Interviewer: What is the target, and where does the binder sit?

Designer: It is S-adenosylmethionine decarboxylase proenzyme from Actinomycetes. The site is a patch of helices and loops that mixes hydrophobic and charged side chains.

Interviewer: The target sequence is: MGESRHGNMIAEEIRSLLVEVTGRDELRDIPFDVPLLHEPVALDSISGVRLLRAVHDRYGVDVAAEDLNLDSLASVDALAAFIAERTDQVDGEFARLRKLEAYTPKKLYLVDATYGDSPVLGDAAALESVARSAVEAAGGHVLKDSHVVFPNGAITLVLILAESHLSLHTWPEENLVAIDLFSCGAIEGRIVIDRLTESFGLGEVPVREIDRG

The starting design, a 93-residue minibinder, is: SRGMAKAIAGHFIFDVEMKGMTIEEAEQHLRELIEEILKDMRPREAAAMAEIFAEEMTAELDKDEELSPEMKEAMKRVLAEELRRARERARAQ

Here is the predicted structure of the unmutated complex.
């Protein structure tokens, strides 16, 4: 998954600000990860002040007040991530994950299992709490959740994660649960799955892992 | 703000070191930097910011291991001169 729409827009705007404060038209198309303080960009301290002022004027973000080590001026990406974290929670979480250099394989984890008497799988609130806890235990971040309870007691639950998504559906008439975890970030998906299957009382069940991308 | 002053001071020292500025070049660039920092401030605000920047720049100069003692002394003289000027302008208000 690439950078967020908010963070990418900010990064493009930062390049425009760089051109404005330096007068160097060649900066308009520099890669987002190019070092700003070293050659060939070599942003000088006066231009740095002008850039930070322009950022404050445009986004209401005082970079220097919160980043005393100049890490945010390392690159367009670094500055954009800093700004994104302070203007939208969704984009802020994505920017943090990008800093971790999460060049991990994208994986889909699948569980299809029959369950016995499982109170959690019949209770939407308990199910949501257990699923959220499992994601958080693996270091994941739940951005949004939603569920539907059907007339027969079936539950569909979806968690949108900073790292991707988790979905779960039950068929109480068949005592069947299906779990789909797509992970494209820094979490170890098997930890999430193991906690879920334990909480559901499933014991050891087959887990299919499919490489994506 | 004090965080901004610290960040700007660090960047200035890096700039002087990377470009191998002479003392005269660094003095001129520091004066221009201070002018930019204080631009569009009311005199009392400018004096307060000049004091904060002088404090943070001095702290960063004292931590630096690359600049010569002569360069550091020259920078401290510029800071003192510019702080004095900012305070005089604030008193004239």
């Amino acid at each position: 998954m690439g950078e967020s729409r908010h963070g990418n827009m900010i990064a493009e705007e930062i390049r425009s600000l760089l051109v404005e404060v330096t007068g160097r038209d060649e900066l308009r198309d520099i890669p987002f990860d190019v070092p700003l303080l070293h050659e060939p960009v070599a942003l000088d301290s006066i231009s740095g002040v002008r850039l930070l002022r322009a950022v404050h004027d445009r986004y209401g973000v005082d970079v220097a007040a919160e980043d005393l080590n100049l890490d945010s001026l390392a690159s367009v990406d670094a500055l954009a991530a800093f700004i994104a974290e302070r203007t939208d929670q969704v984009d802020g979480e994505f920017a943090r994950l990008r800093k971790l250099e999460a060049y991990t394989p994208k994986k889909l984890y699948l569980v299809d299992a029959t369950y016995g008497d499982s109170p959690v799988l019949g209770d939407a609130a308990a199910l949501e709490s257990v699923a959220r806890s499992a994601v958080e235990a693996a270091g994941g971040h739940v951005l949004k959740d939603s569920h539907v309870v059907f007339p027969n007691g079936a539950i569909t639950l979806v968690l949108i994660l900073a790292e991707s998504h988790l979905s779960l559906h039950t068929w109480p008439e068949e005592n069947l649960v299906a779990i789909d975890l797509f992970s494209c970030g820094a979490i170890e998906g098997r930890i999430v799955i193991d906690r879920l299957t334990e909480s559901f009382g499933l014991g050891e069940v087959p887990v299919r892992e499919i490489d994506r991308g | 703000s004090r965080g901004m002053a610290k960040a700007i001071a660090g960047h200035f020292i890096f700039d002087v070191e990377m470009k191998g500025m002479t003392i005269e070049e660094a003095e001129q660039h520091l004066r221009e930097l201070i002018e930019e920092i204080l631009k569009d401030m009311r005199p009392r605000e400018a004096a307060a910011m000049a004091e904060i920047f002088a404090e943070e720049m001095t702290a960063e100069l004292d931590k630096d291991e690359e600049l010569s003692p002569e360069m550091k002394e020259a920078m401290k003289r510029v800071l003192a001169e510019e702080l004095r000027r900012a305070r005089e302008r604030a008193r004239a208000q």

How do they meet?

Designer: The binder's first helix presents M4, A7, I8, H11, F14 and D15, and its second adds L33 and E36. All structures and binding outcomes here are computed predictions, not measurements.

Interviewer: Take the binder's F14→D. Is my colleague right that its predicted binding is poorer than the starting design's?

Designer: F14 rests against the target's L37 and H38. Yes, predicted binding is weaker. The aspartate finds no lasting contact, probably because a short, charged side chain cannot cover that leucine and histidine as a ring does.

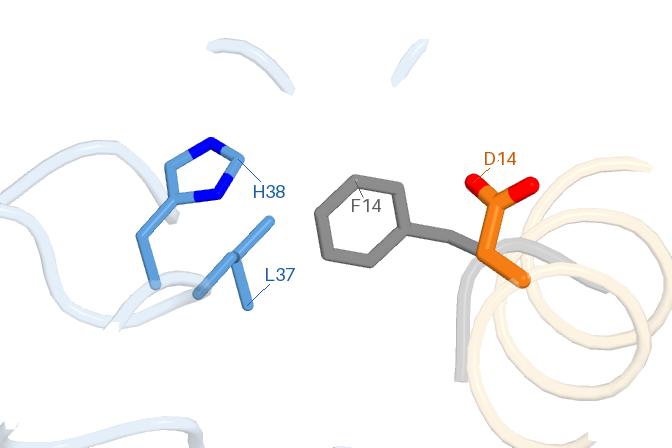
Binder change F14→D beside target L37 and H38, with the old side chain gray, the new one orange and target residues blue. Here and below, any dashes link polar atoms that lie close in one sampled model; only those that persist from model to model count as bonds in the text.

Interviewer: Does E36→F improve predicted binding?

Designer: The binder's E36 lies against the target's I46, V49 and R50, forms salt bridges with R50 and R53, and hydrogen-bonds through its backbone to R53. No, predicted binding is far worse. The binder cannot be placed reliably, so I can only infer that those arginines need an acidic partner.

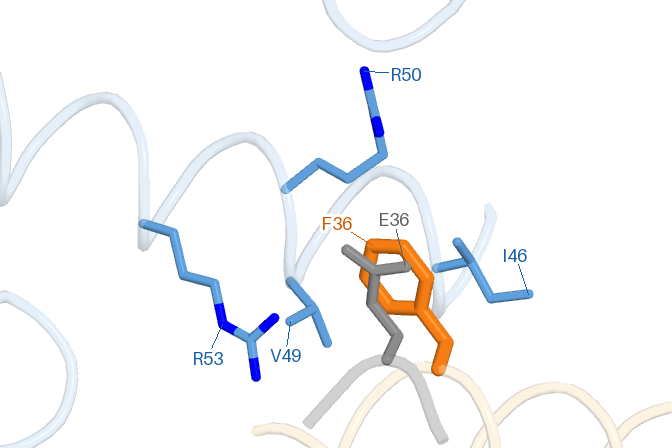
Binder change E36→F with target I46, V49, R50 and R53.

Interviewer: What happens when the binder carries E36→W instead?

Designer: This removes the same glutamate from the target's R50 and R53. Predicted binding deteriorates, though less than with phenylalanine. Again no dependable arrangement emerges. Neither ring supplies a negative charge, which is the likely shared problem.

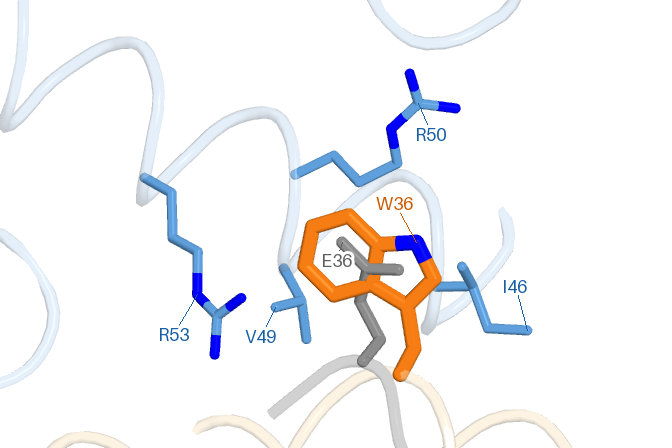
Binder change E36→W with target I46, V49, R50 and R53.

Interviewer: My colleague thinks K6→Y gives poorer modelled binding than the running best. Is that true?

Designer: K6, on the binder's first helix, only grazes the target's L68 and N69. No, predicted binding is comparable. The tyrosine settles against L68, but this peripheral contact seems to add little, and the starting design remains the running best.

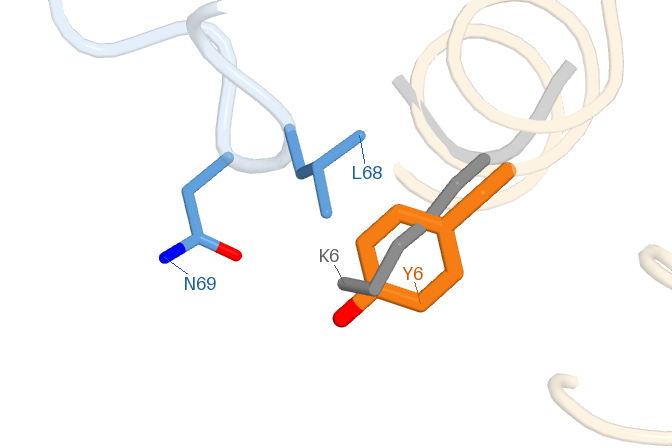
Binder change K6→Y near target L68 and N69.

Interviewer: Is H11→Q predicted to strengthen binding?

Designer: The binder's H11 sits against the target's L37, D44 and S45 and hydrogen-bonds to the backbone of L43. No, modelled binding is worse, and the binder's position becomes uncertain. Glutamine can also donate a hydrogen bond, so the missing ingredient may be the flat packing surface of a ring.

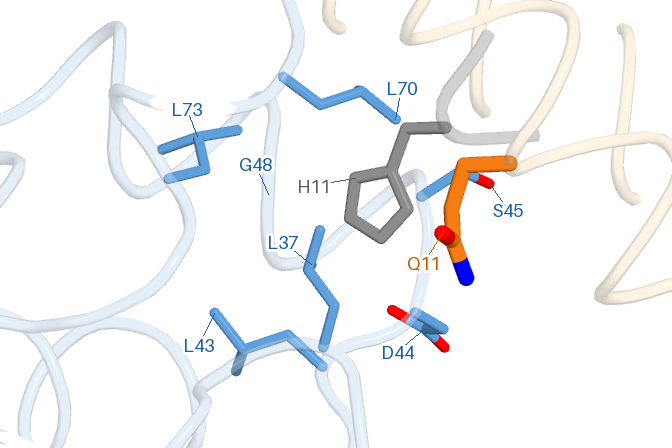
Binder change H11→Q with target residues including L37, L43, D44 and S45.

Interviewer: What does I37→Q do to binding?

Designer: I37, on the binder's second helix, just brushes the target's V49 and R53. Predicted binding deteriorates sharply, with no trustworthy placement. Such light contacts don't explain so large a loss. Perhaps the isoleucine helps hold the binder's helices in position, a job less suited to a polar side chain.

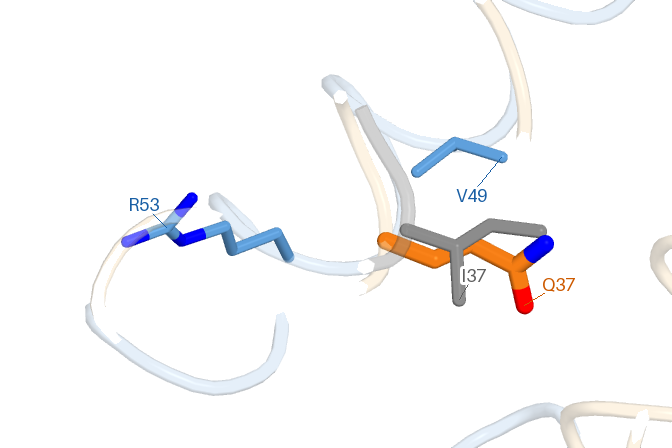
Binder change I37→Q near target V49 and R53.

Interviewer: Is D15→V predicted to be a poorer binder than the running best, as my colleague believes?

Designer: The binder's D15, on the first helix, touches the target's D44 and hydrogen-bonds to the backbone of S45. Yes, it is predicted to be much poorer, and no clear binding arrangement is found. Valine's side chain cannot accept that hydrogen bond, which may be an important anchor.

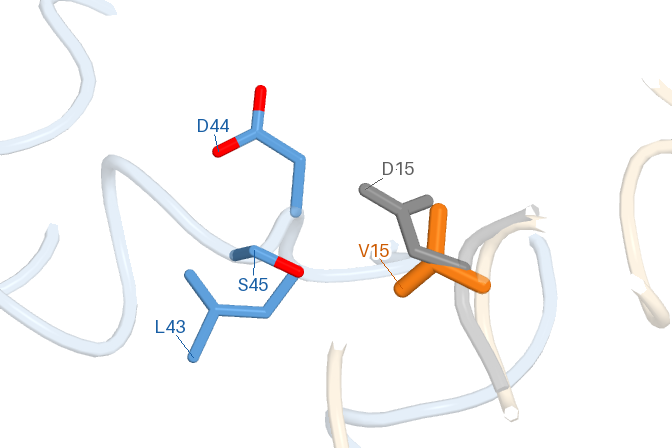
Binder change D15→V with target L43, D44 and S45.

Interviewer: Does M4→Y improve computed binding?

Designer: M4, near the start of the binder's first helix, leans on the target's A64. Yes, predicted binding improves. The tyrosine lies against the target's L52, and its broad, rigid ring plausibly fits this hydrophobic surface better than flexible methionine. This design becomes the running best, so Y4 carries forward.

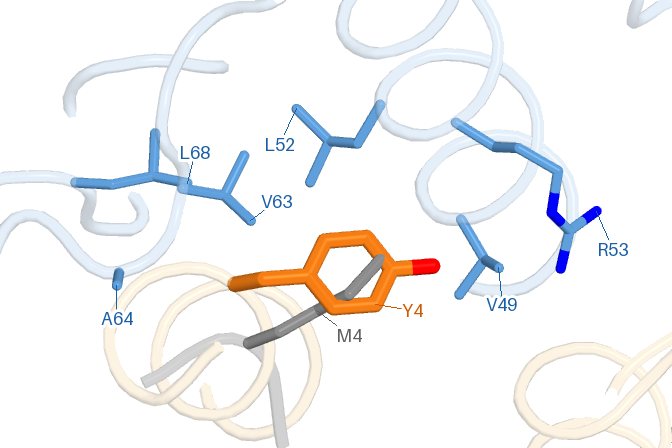
Binder change M4→Y with target residues including L52, V63 and A64.

Interviewer: What happens with Y4→Q and K19→E together?

Designer: The binder's Y4 has that contact with the target's L52, while K19, farther along the same binder helix, skims the target's D44. Predicted binding falls steeply. Q4 touches the target's A64, and E19 has no stable partner. The binder's D15 gains packing against target S45, but its H11 and I37 lose their packing against target L43 and V49, respectively. Losing the ring could hurt, as could putting an acid near D44, and this design cannot separate the two.

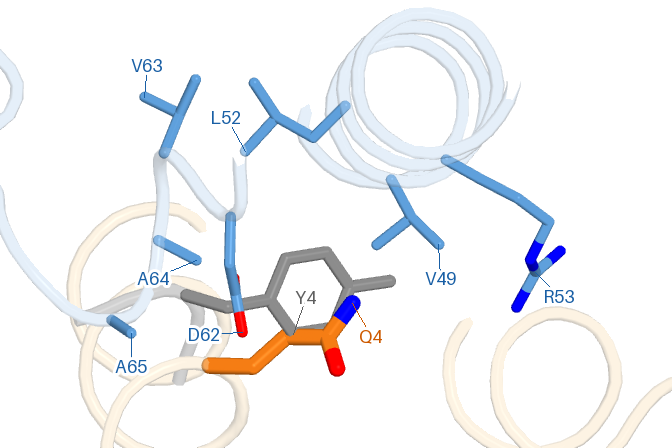
Binder change Y4→Q with target residues including L52, V63 and A64.

Interviewer: My colleague expects E45→R to weaken predicted binding. Do you agree?

Designer: E45, on the binder's third helix, has no persistent contact with the target. Yes, computed binding is weaker. The arginine makes no lasting contact either, yet the binder's A7 loses its packing against target N69, and its H11 against target L43. The effect looks indirect, and its cause is unclear.

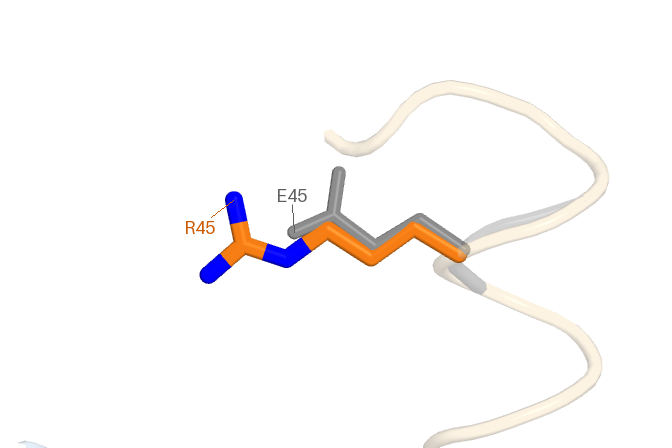
Binder change E45→R, with the old binder laid onto the new pose and no target residue near enough to draw.

Interviewer: Is G3→W expected to help binding?

Designer: G3, on the binder's first helix, lightly touches the target's A65 and L68. No, predicted binding is far worse, and the binder has no reliable position. Glycine may allow a close approach here that leaves no room for a bulky indole.

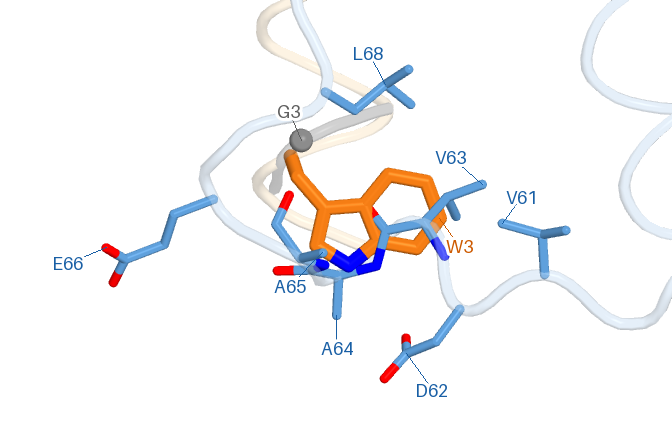
Binder change G3→W laid onto the earlier design's pose, with target residues including A64, A65 and L68.

Interviewer: How does binding respond to R2→L?

Designer: R2, also on the binder's first helix, does not engage the target consistently. Modelled binding deteriorates. The leucine stays out of steady contact too, but the binder's Y4 shifts from target L52 to A64, and its H29 meets target D44. Its A7 and H11 lose their packing against target N69 and L43. That suggests a less favorable seating of the helix, though the contacts don't say why.

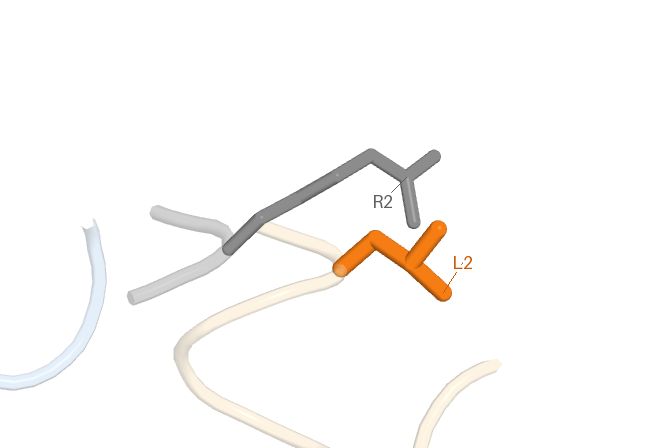
Binder change R2→L, with no target residue near enough to draw.

Interviewer: Is my colleague right that predicted binding is poorer with H11→W than in the running best?

Designer: In the running best, the binder's H11 nestles among the target's L37, L43, D44, S45 and L70, with its hydrogen bond to the L43 backbone. No, this design is predicted to bind more strongly. Tryptophan keeps all of that and also reaches the target's G48 and L73. It probably fills the pocket more fully while still offering a ring NH, a feature histidine shares and glutamine lacks.

Elsewhere, the binder's S1 gains a backbone-to-backbone hydrogen bond with target A64, its Y4 also touches A64, and its K39 comes near the similarly charged target R53. W11 joins Y4 in the running best.

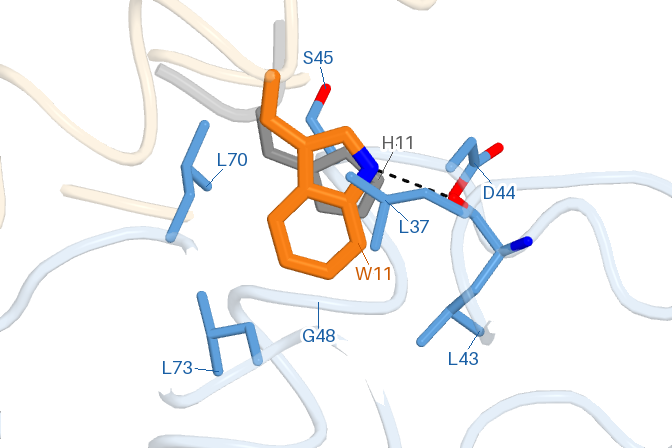
Binder change H11→W with target L37, L43, D44, S45, G48, L70 and L73.

Interviewer: Do G10→Q and H29→F together improve modelled binding?

Designer: G10, on the binder's first helix, grazes target L70, and H29, on its second, rests on target D44 and I46. Yes, predicted binding improves. Q10 still only grazes L70, and F29 keeps the histidine's partners. Phenylalanine may suit the hydrophobic I46 better, and glutamine may steady the helix more than glycine does, but neither change can be credited alone. Both enter the running best.

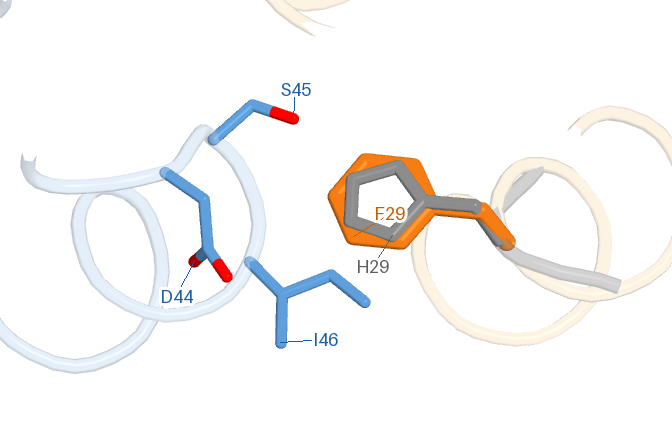
Binder change H29→F with target D44, S45 and I46.

Interviewer: What happens when that design carries E45→R and R85→A?

Designer: E45 and R85 lie on the binder's third and fourth helices, without lasting target contacts. Predicted binding stays level, and neither replacement engages the target. E45→R alone is unfavorable in the earlier design, so either R85→A or the revised interface may account for the difference. The running best keeps E45 and R85.

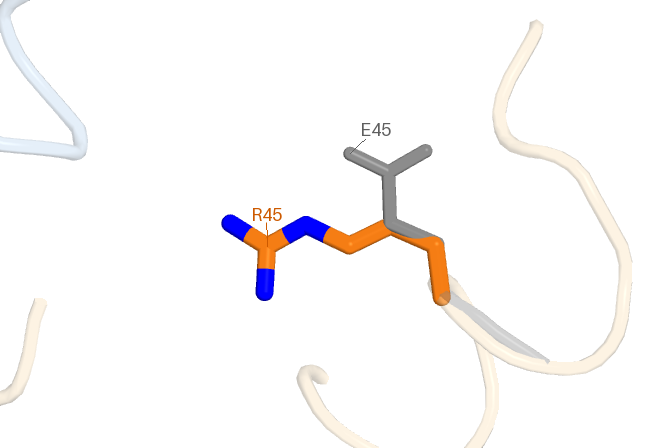
Binder change E45→R, with the old binder laid onto the new pose and no target residue within drawing range.

Interviewer: My colleague suspects K39→R weakens computed binding. Does it?

Designer: K39, in a binder loop, lies against the target's R53, bringing positive charges together. No, predicted binding is comparable. Arginine keeps both the contact and the charge, which likely explains the similar result. K39 stays.

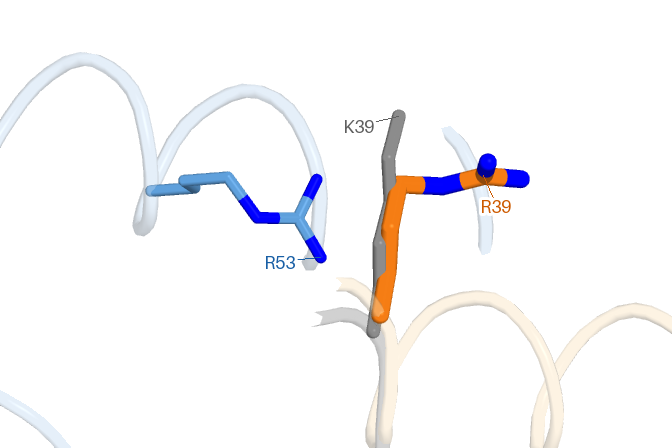
Binder change K39→R beside target R53.

Interviewer: Is E73→A expected to improve binding?

Designer: E73, on the binder's fourth helix, has no regular partner on the target. No, the change is predicted to be roughly neutral. Alanine has no partner either and suits a helix, so it probably disturbs little. The change is not kept.

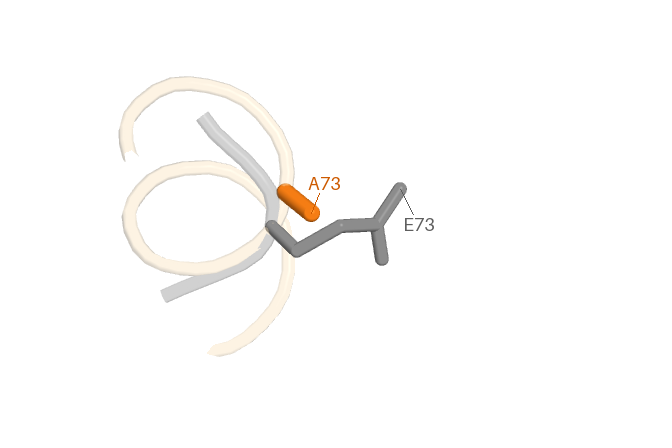
Binder change E73→A, with no target residue near enough to draw.

Interviewer: What happens to binding with D40→G?

Designer: D40 sits in a binder loop and makes no sustained target contact. Binding is expected to stay level. Glycine adds no contact, and the loop seems to tolerate the extra flexibility. The running best is unchanged.

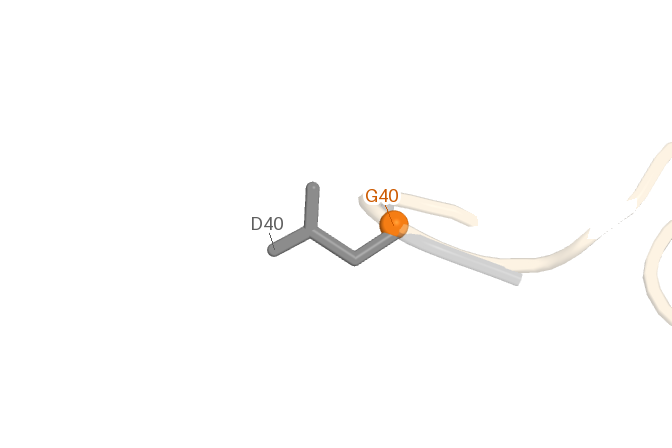
Binder change D40→G, with no target residue within drawing range.

Interviewer: Which design is best overall?

Designer: The one combining M4→Y, G10→Q, H11→W and H29→F. It is predicted to bind far better than the starting design, and its interface is modelled with confidence.

Its sequence is: SRGYAKAIAQWFIFDVEMKGMTIEEAEQFLRELIEEILKDMRPREAAAMAEIFAEEMTAELDKDEELSPEMKEAMKRVLAEELRRARERARAQ

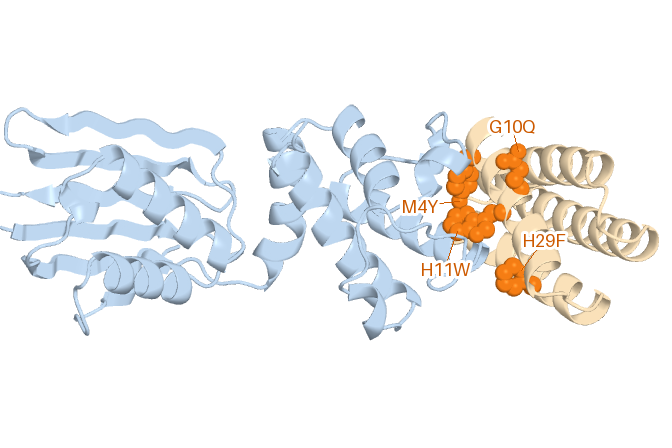
The whole final complex, with the target pale blue, the binder pale orange and side chains that differ from the start as orange spheres.

Interviewer: What does this target want from a binder?

Designer: The predictions favor aromatic side chains along one face of the binder's first helix. Tyrosine at position 4 covers the target's L52, V63 and A64. Tryptophan at 11 fills the leucine-rich pocket and hydrogen-bonds to the backbone of target L43, while phenylalanine at 14 covers target L37 and H38. Between them, the binder's A7 meets target N69 and L70, and its I8 meets target V49.

On the binder's second helix, hydrophobic F29, L33 and I37 cover the surface around target I46 and V49, although the predicted gain with F29 is seen only alongside Q10. The predictions also favor acidic anchors: binder D15 to hydrogen-bond with target S45, and binder E36 to pair with target R50 and R53.

On the binder, they argue against making those acids hydrophobic, putting aspartate at 14 or glutamine at 11 or 37, and crowding position 3 with tryptophan. Positions outside the interface often tolerate change, but R2→L and E45→R suggest that even these can unsettle the packing of the first helix.